User: The target is a gammaproteobacterial limonene-1,2-epoxide hydrolase domain-containing protein: MDNNAFVLNRRALMLAGAGLATASVAGCATATNQPVMGNKKDHWTEEEQANVDLVTRFCDDWSRMDAEYLTTFLDEKIIYQMFEGRPDIVGKDDFIKVLDKFLKSMKKVEWITRNSEAIGPIVINERFDHFYAQNDKRSMHFEIAGYFLVKKGKIQVWRDFSLPGGMSKVGPLVPRD
The starting design is a 78-residue minibinder: MTSEEAFELIKSKILANIEKMEKLEKGVMETLDDVVKTIYALIGILKPDQIKEIRSLPYELVDKLEEHQDKMEEIAAQ

Predicted structure:
């Protein structure tokens, strides 16, 4: 059958690509090379793994609610964006100033890393960021995707963003306020 | 020229160029966001040898960002 006779819309082209992938899947599958689950993946170098571990620990340690401690993970010239559309916060001093003001109204913080990816100095993660306020009605829960640039064991850039197409693979796991 | 006229010219020049630097900085960060969002959307369908081939390119982005930061600090210190 001539494939030119089946000019397809974009969705049908993706299904034809899946059919072609099925036809070509007879490639080498070996029992000795299994995908790494969770925060370990076969394609990561030792440096990429270390960067994921650093960023994961940084996110986990937000439960300490200690802005000065958190700056020990950061480069002196850190460029931080809390969420899309906000001005960048540059440098450790401004990072501390912003976080101390925010954390005063919180009684507990818990960040849960759901998935990570890395390539070179880039770490991307998906998180649930729980902020439990002193006034429970002001508590906040965010579904976040963010990226980190890491060099020589320090975070140089951290920016959180919205994903194209939403968060369908993550789903609503925590009720919003 | 009077000293007051010289003062206003210098002040005006500095303020105008601060604004230009801020726009350039915003453009650099938006470029990084675009690259990362593209990687996030597409990296999952790359083959391992394709990932190995492109792995070094993000290091070039970090180096360029650091060069930009260093140049801005050098200018500010003068």
């Amino acid at each position: 059958m001539d494939n030119n006779a089946f000019v397809l819309n974009r969705r049908a082209l993706m299904l034809a690509g899946a059919g072609l992938a099925t036809a070509s899947v007879a490639g080498c599958a070996t029992a000795t090379n299994q995908p790494v689950m969770g925060n370990k993946k076969d394609h990561w170098t030792e440096e990429e793994q270390a960067n994921v571990d650093l960023v994961t620990r940084f996110c986990d340690d937000w439960s300490r609610m200690d802005a000065e401690y958190l700056t020990t993970f950061l480069d002196e010239k850190i460029i931080y964006q809390m969420f899309e559309g906000r001005p960048d916060i540059v440098g450790k001093d401004d990072f501390i100033k912003v976080l101390d003001k925010f954390l005063k109204s919180m009684k507990k913080v818990e960040w849960i890393t759901r998935n990570s990816e890395a390539i070179g100095p880039i770490v991307i993660n998906e998180r649930f960021d729980h902020f439990y306020a002193q006034n429970d009605k002001r508590s906040m829960h965010f579904e976040i995707a963010g990226y980190f640039l890491v060099k020589k064991g320090k975070i140089q850039v951290w920016r959180d963003f919205s994903l194209p197409g939403g968060m369908s693979k993550v789903g609503p796991l925590v009720p919003r306020d | 020229m009077t000293s007051e006229e010289a003062f206003e010219l210098i002040k005006s020049k500095i303020l105008a160029n601060i604004e230009k630097m801020e726009k350039l900085e915003k453009g650099v960060m938006e470029t990084l966001d675009d690259v990362v969002k593209t990687i996030y959307a597409l990296i999952g369908i790359l083959k391992p040898d394709q990932i190995k081939e492109i792995r070094s390119l993000p290091y070039e982005l970090v180096d360029k960002l650091e060069e930009h930061q260093d140049k801005m600090e050098e200018i500010a210190a003068q």
Where do they meet?

Advisor: Binder helices 2 and 3 lie across the target's strands, covering I119, I122, I124, Y147, L149 and F161, with salt bridges around the edges. Every structure and binding change described here is a computed prediction, not an observation.

User: Should I expect L42N+R55S to leave binding intact, or change it?

Advisor: Change it, for the better, according to the prediction. In helix 3, serine gives up arginine's salt bridge to target E48 and hydrogen bond to the H43 backbone, keeping only glancing contacts. Position 42, in helix 2, has no steady contact either way. Binder K37 and I51 gain target L163 and I119, respectively, while Y40 loses F161, so the helices may settle differently. Neither substitution can take sole credit, and both enter the current lead.

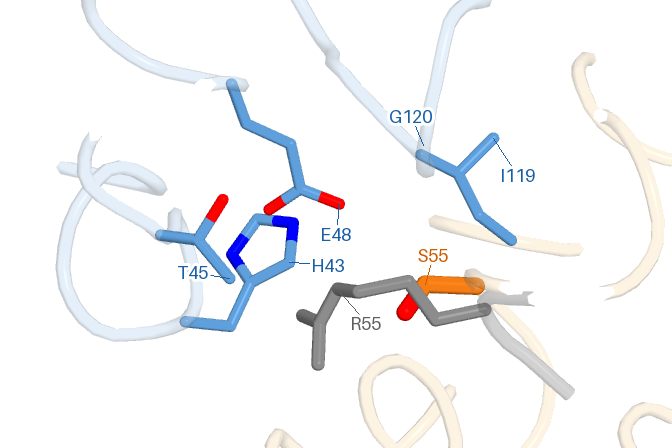
R55S beside target H43, T45, E48 and I119, with the old side chain gray, the new one orange and target residues blue. Each close-up shows one of several predicted models, with close polar atoms joined by dashes; the text goes by what most predictions agree on, which may be fewer bonds.

User: Would swapping the current lead for the Y40H variant improve it?

Advisor: No, a large predicted setback, with no reliable binding arrangement. This helix 2 tyrosine rests against target I124 and L163 and hydrogen-bonds to E126. Histidine is probably too short and polar to do both jobs.

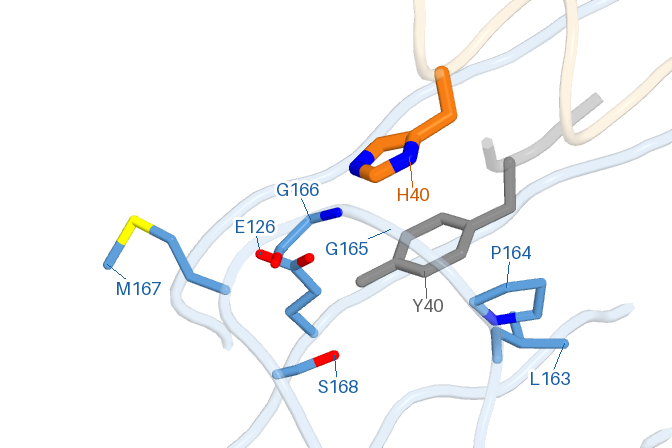
Y40H laid onto the earlier design's pose, near target E126 and L163.

User: What is the impact of V35I on binding strength?

Advisor: Predicted strength decreases. Neither side chain at this helix 2 position steadily contacts the target. Binder S55 gains a hydrogen bond to target E48, but L32 and I51 lose their contacts with target L149 and I119. The extra bulk may act indirectly, by shifting the helices.

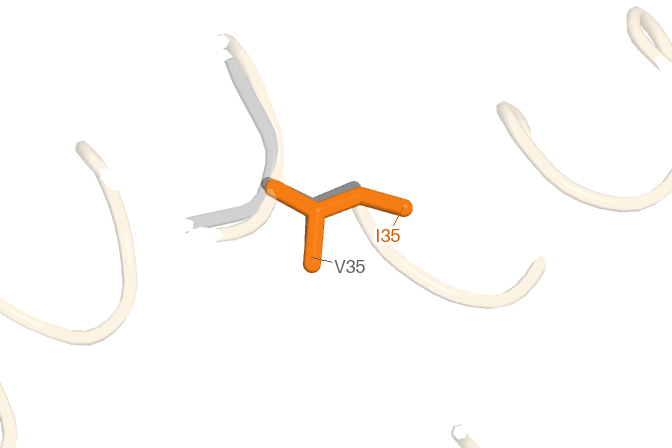
V35I, with no target residue close enough to draw.

User: Does L65F+D70I weaken or strengthen the grip?

Advisor: It greatly weakens the modelled grip, and the binder cannot be placed with confidence. In helix 3, L65 grazes target I79, L149 and V157, while D70 forms a salt bridge with target K77. Isoleucine cannot keep that bridge, and phenylalanine may crowd its neighbours. Either could be responsible.

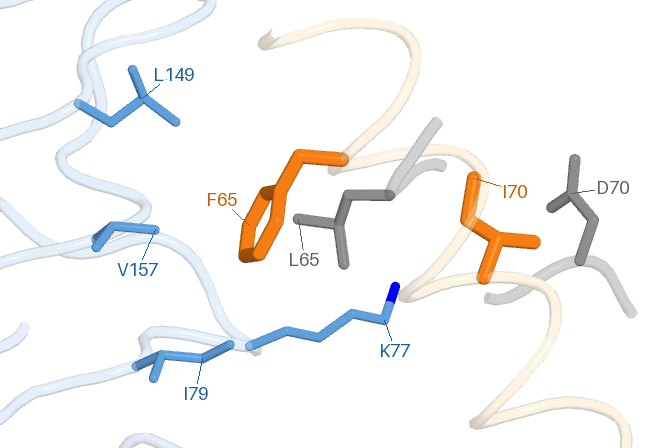
L65F+D70I with target K77, I79, L149 and V157.

User: Should I expect L32S+I54V to leave binding intact?

Advisor: No, expect a change much for the worse, with no dependable pose. L32 in helix 2 contacts target L149, and I54 in helix 3 contacts target I119. Both substitutions remove nonpolar surface, plausibly loosening both helices, though their effects cannot be separated.

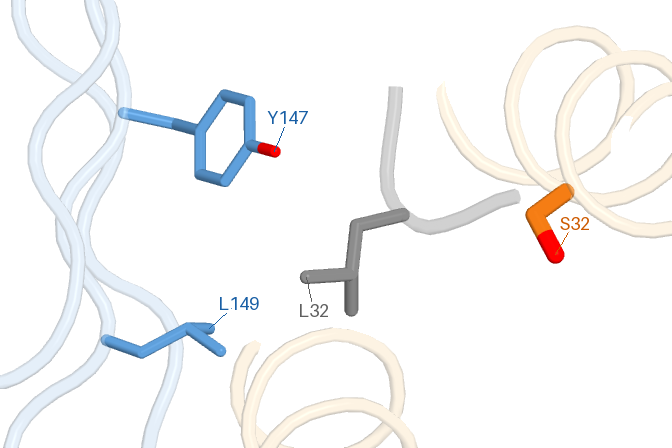
L32S overlaid on the earlier design's pose, beside target Y147 and L149.

User: Would the E66Q variant improve on the current lead?

Advisor: No, a predicted setback. E66 in helix 3 forms a salt bridge with target K151 and a hydrogen bond with Q156, whereas neutral glutamine only hydrogen-bonds to K151. Elsewhere, contacts form with target F161 and Q156 while others to L149, L163 and I119 lapse. The charge pairing appears useful.

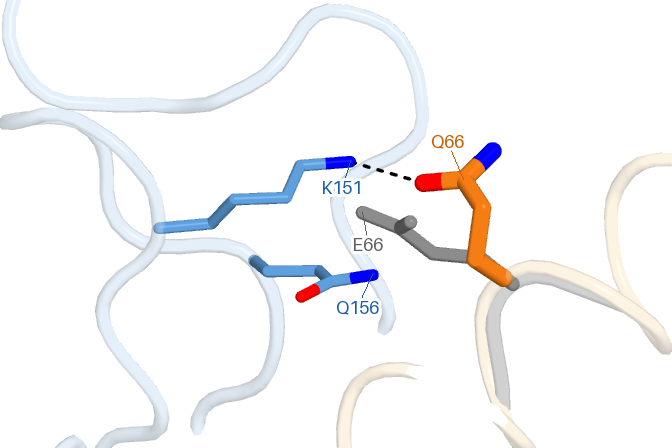
E66Q with target K151 and Q156.

User: Identify the impact of P48I on binding strength.

Advisor: Computed strength decreases sharply, and no trustworthy complex emerges. The proline, near the start of helix 3, only brushes target H43, so its contacts do not explain a loss this large.

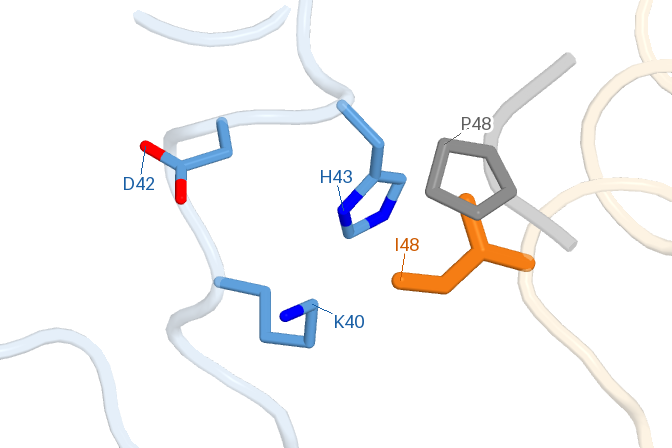
P48I near target K40, D42 and H43.

User: Does L65Y weaken or strengthen the grip?

Advisor: Weakens it, in the prediction. Tyrosine settles against target V157, where leucine lightly touches I79, L149 and V157, and binder P58 gains target I119. Those gains do not explain the decline, though a large ring with a hydroxyl may suit this nonpolar patch poorly.

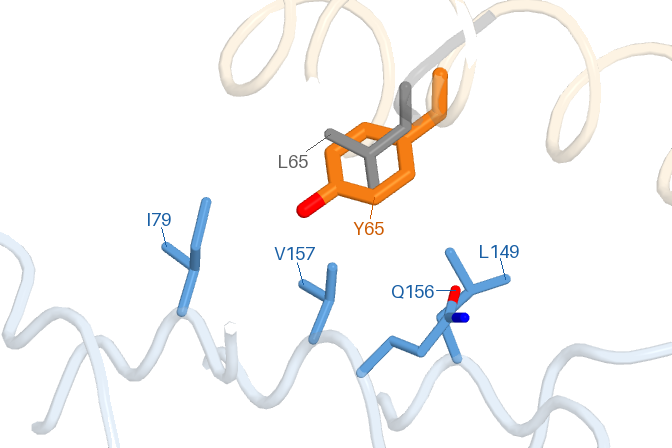
L65Y among target I79, L149, Q156 and V157.

User: Would L65D+E66R leave binding intact, or change it?

Advisor: Change it, much for the worse, with no convincing pose predicted. Aspartate brings a charge beside target I79, L149 and V157, and arginine replaces the partner of target K151 with a like charge. Either mismatch could contribute.

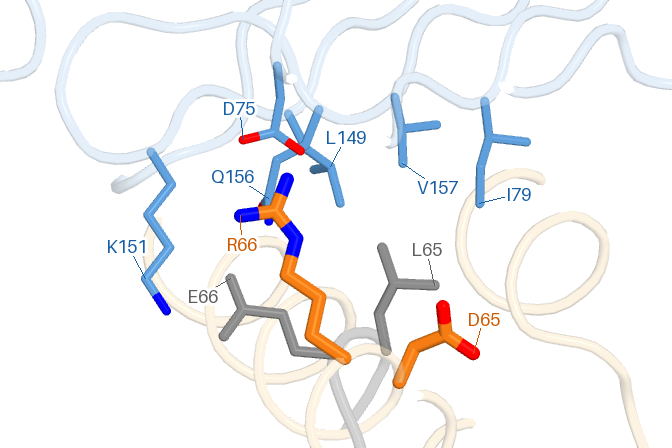
L65D+E66R laid onto the earlier design's pose, with target I79, L149, K151, Q156 and V157.

User: Would switching to the I43A variant be an improvement?

Advisor: No, a major computed setback that leaves the binder's placement uncertain. I43 in helix 2 lies against target E117 and I119, and alanine's methyl group probably cannot reach that strand.

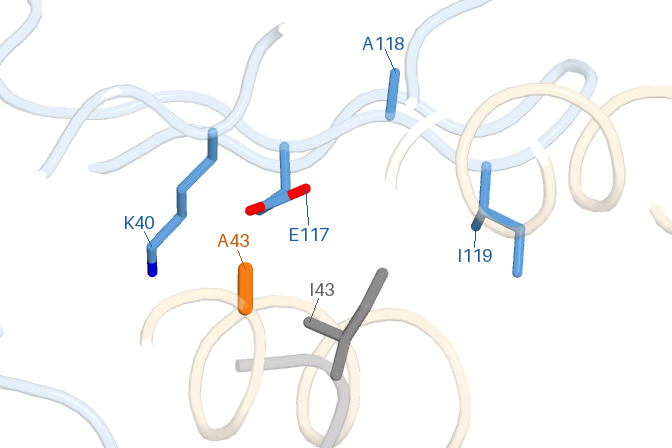
I43A superposed on the earlier design's pose, near target E117, A118 and I119.

User: What does P48E do to binding strength?

Advisor: Predicted strength increases greatly. A faint contact with target H43 becomes a faint one with D42, which does not explain the gain. Binder L32 shifts from target L149 to Y147, D33 fits against R159 and Y40 regains F161, while binder K37 and I39 lose target L163 and I119.

Since isoleucine fares badly here, removing proline is not enough. Glutamate may help because negative charge suits the start of a helix. The current lead now carries L42N+P48E+R55S.

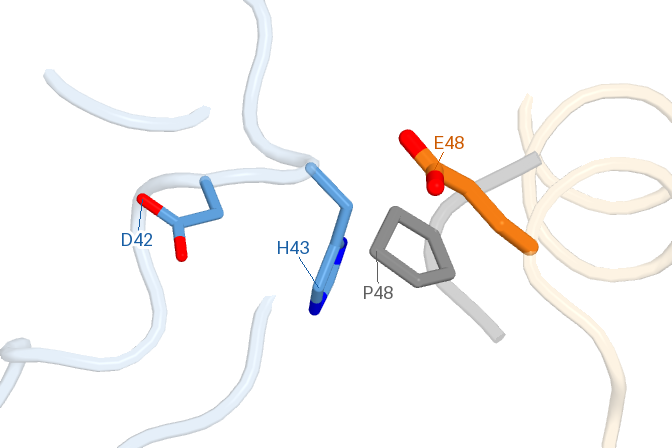
P48E beside target D42 and H43.

User: Does L32A+E66H weaken or strengthen that lead's grip?

Advisor: It is predicted to weaken it severely, leaving no reliable pose. Alanine shortens the side chain that meets target Y147, and mostly neutral histidine is a poor replacement in the salt bridge to target K151. Both may matter.

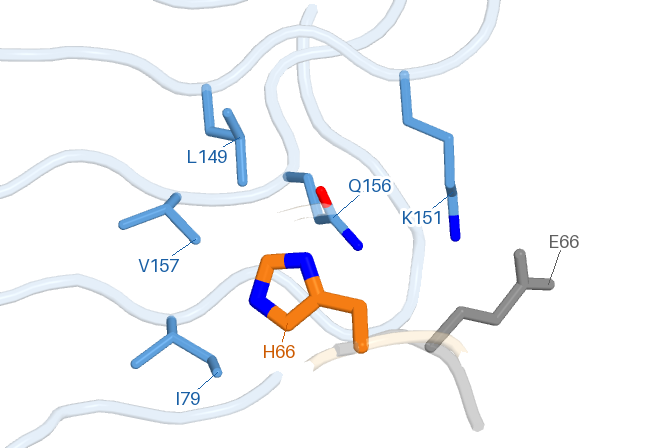
E66H laid onto the earlier design's pose, near target L149, K151 and Q156.

User: Should I expect V62S+K71R to change binding?

Advisor: Yes, expect it to be far worse. V62 in helix 3 nestles against target P121, L149 and K151. Serine keeps L149 and hydrogen-bonds to Q156, but loses P121 and K151. Binder D63 gains a salt bridge to target K151, and L65 loses Q156. Position 71 has no steady contact either way, so lost valine packing is the likelier cause, though it is not isolated.

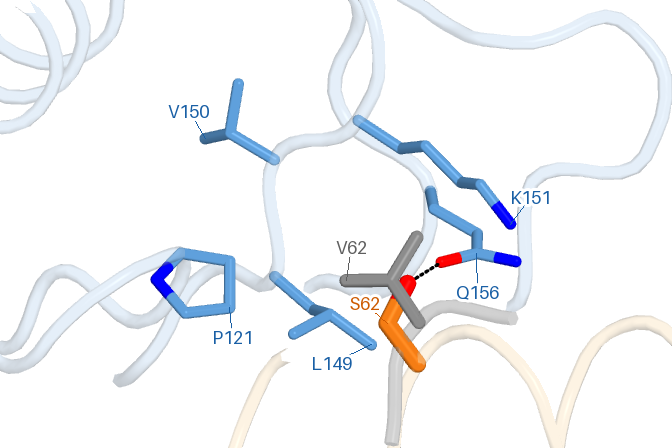
V62S among target P121, L149, K151 and Q156.

User: Would swapping the current lead for S55R+V62S improve it?

Advisor: No, it is predicted to be a lateral change, so the current lead stays. Arginine recovers its salt bridge to target E48, its hydrogen bond to the H43 backbone and its contact with T45. S62 again loses target P121 and K151 while bonding to Q156. Arginine's gains may offset a cost from serine, which cautions against crediting R55S alone for the earlier improvement.

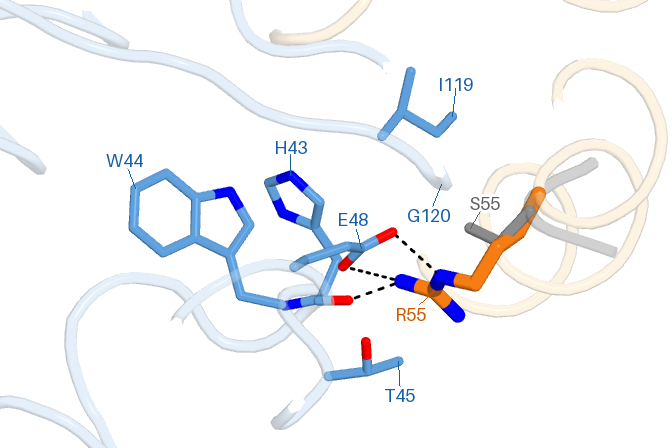
S55R with target H43, T45 and E48.

User: Identify the impact of L32I on binding strength.

Advisor: Modelled strength decreases steeply. Isoleucine keeps target Y147 and adds L149, and binder K52 reaches target H43. However, binder V62 loses its backbone hydrogen bond to target Q156, and L65 loses target I79 and Q156. Branching nearer the backbone may disturb how neighbouring helix 3 sits.

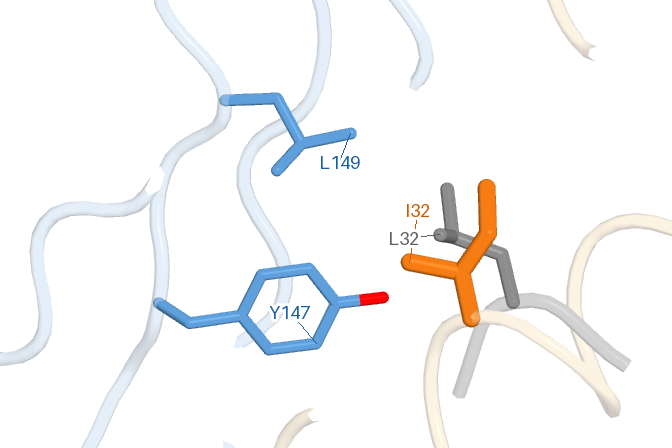
L32I beside target Y147 and L149.

User: Does V62S+E74A weaken or strengthen the grip?

Advisor: It greatly weakens the expected grip, with no well-defined complex. Binder E74 in helix 3 has no steady target contact, so the likelier cause is again the loss of valine against target P121, L149 and K151, here without R55 to compensate. An indirect effect of E74A remains possible.

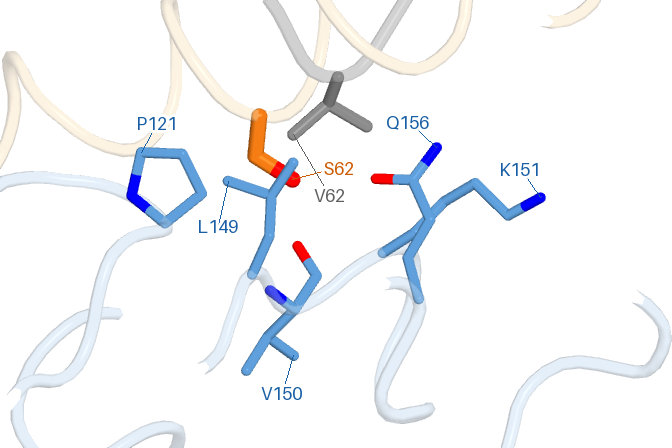
V62S overlaid on the earlier design's pose, near target P121, L149, K151 and Q156.

User: Which design is best overall, and what does this target want?

Advisor: The best is L42N+P48E+R55S, predicted to bind far better than the start, with a confidently modelled interface: MTSEEAFELIKSKILANIEKMEKLEKGVMETLDDVVKTIYANIGILKEDQIKEISSLPYELVDKLEEHQDKMEEIAAQ

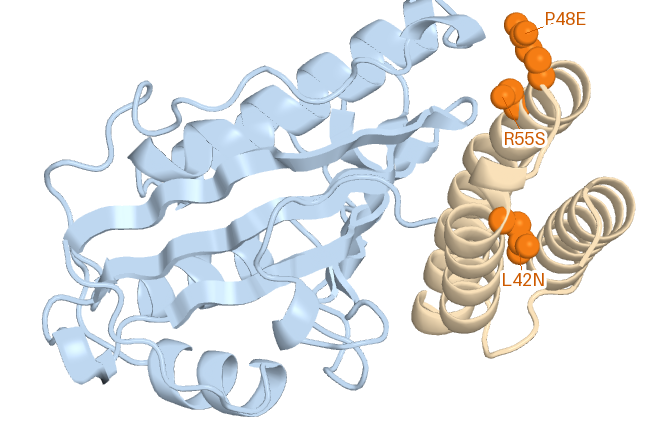
The whole final complex, with the target pale blue, the binder pale orange and the side chains of L42N+P48E+R55S as orange spheres.

The predictions favor well-fitted nonpolar side chains over the target's strands. On binder helix 2, that means leucine at 32 against target Y147, isoleucine at 43 against I119, and tyrosine at 40 to cover I124, F161 and L163 while bonding to E126. On helix 3, they favor leucine over tyrosine at 65 and, on evidence from paired substitutions only, valine at 62 and isoleucine at 54.

At the edges they favor complementary charge, most clearly binder E66 opposite target K151. Binder D33 and K37 also pair with target R159 and E84, and binder D70 and E73 with target K77, though none is tested alone. Glutamate is strongly favored at binder position 48 despite little contact, and either serine or arginine can serve at 55, depending on context.

The predictions disfavor shrinking the binder's nonpolar contacts, removing the negative charge at 66, and placing isoleucine at 32, 35 or 48.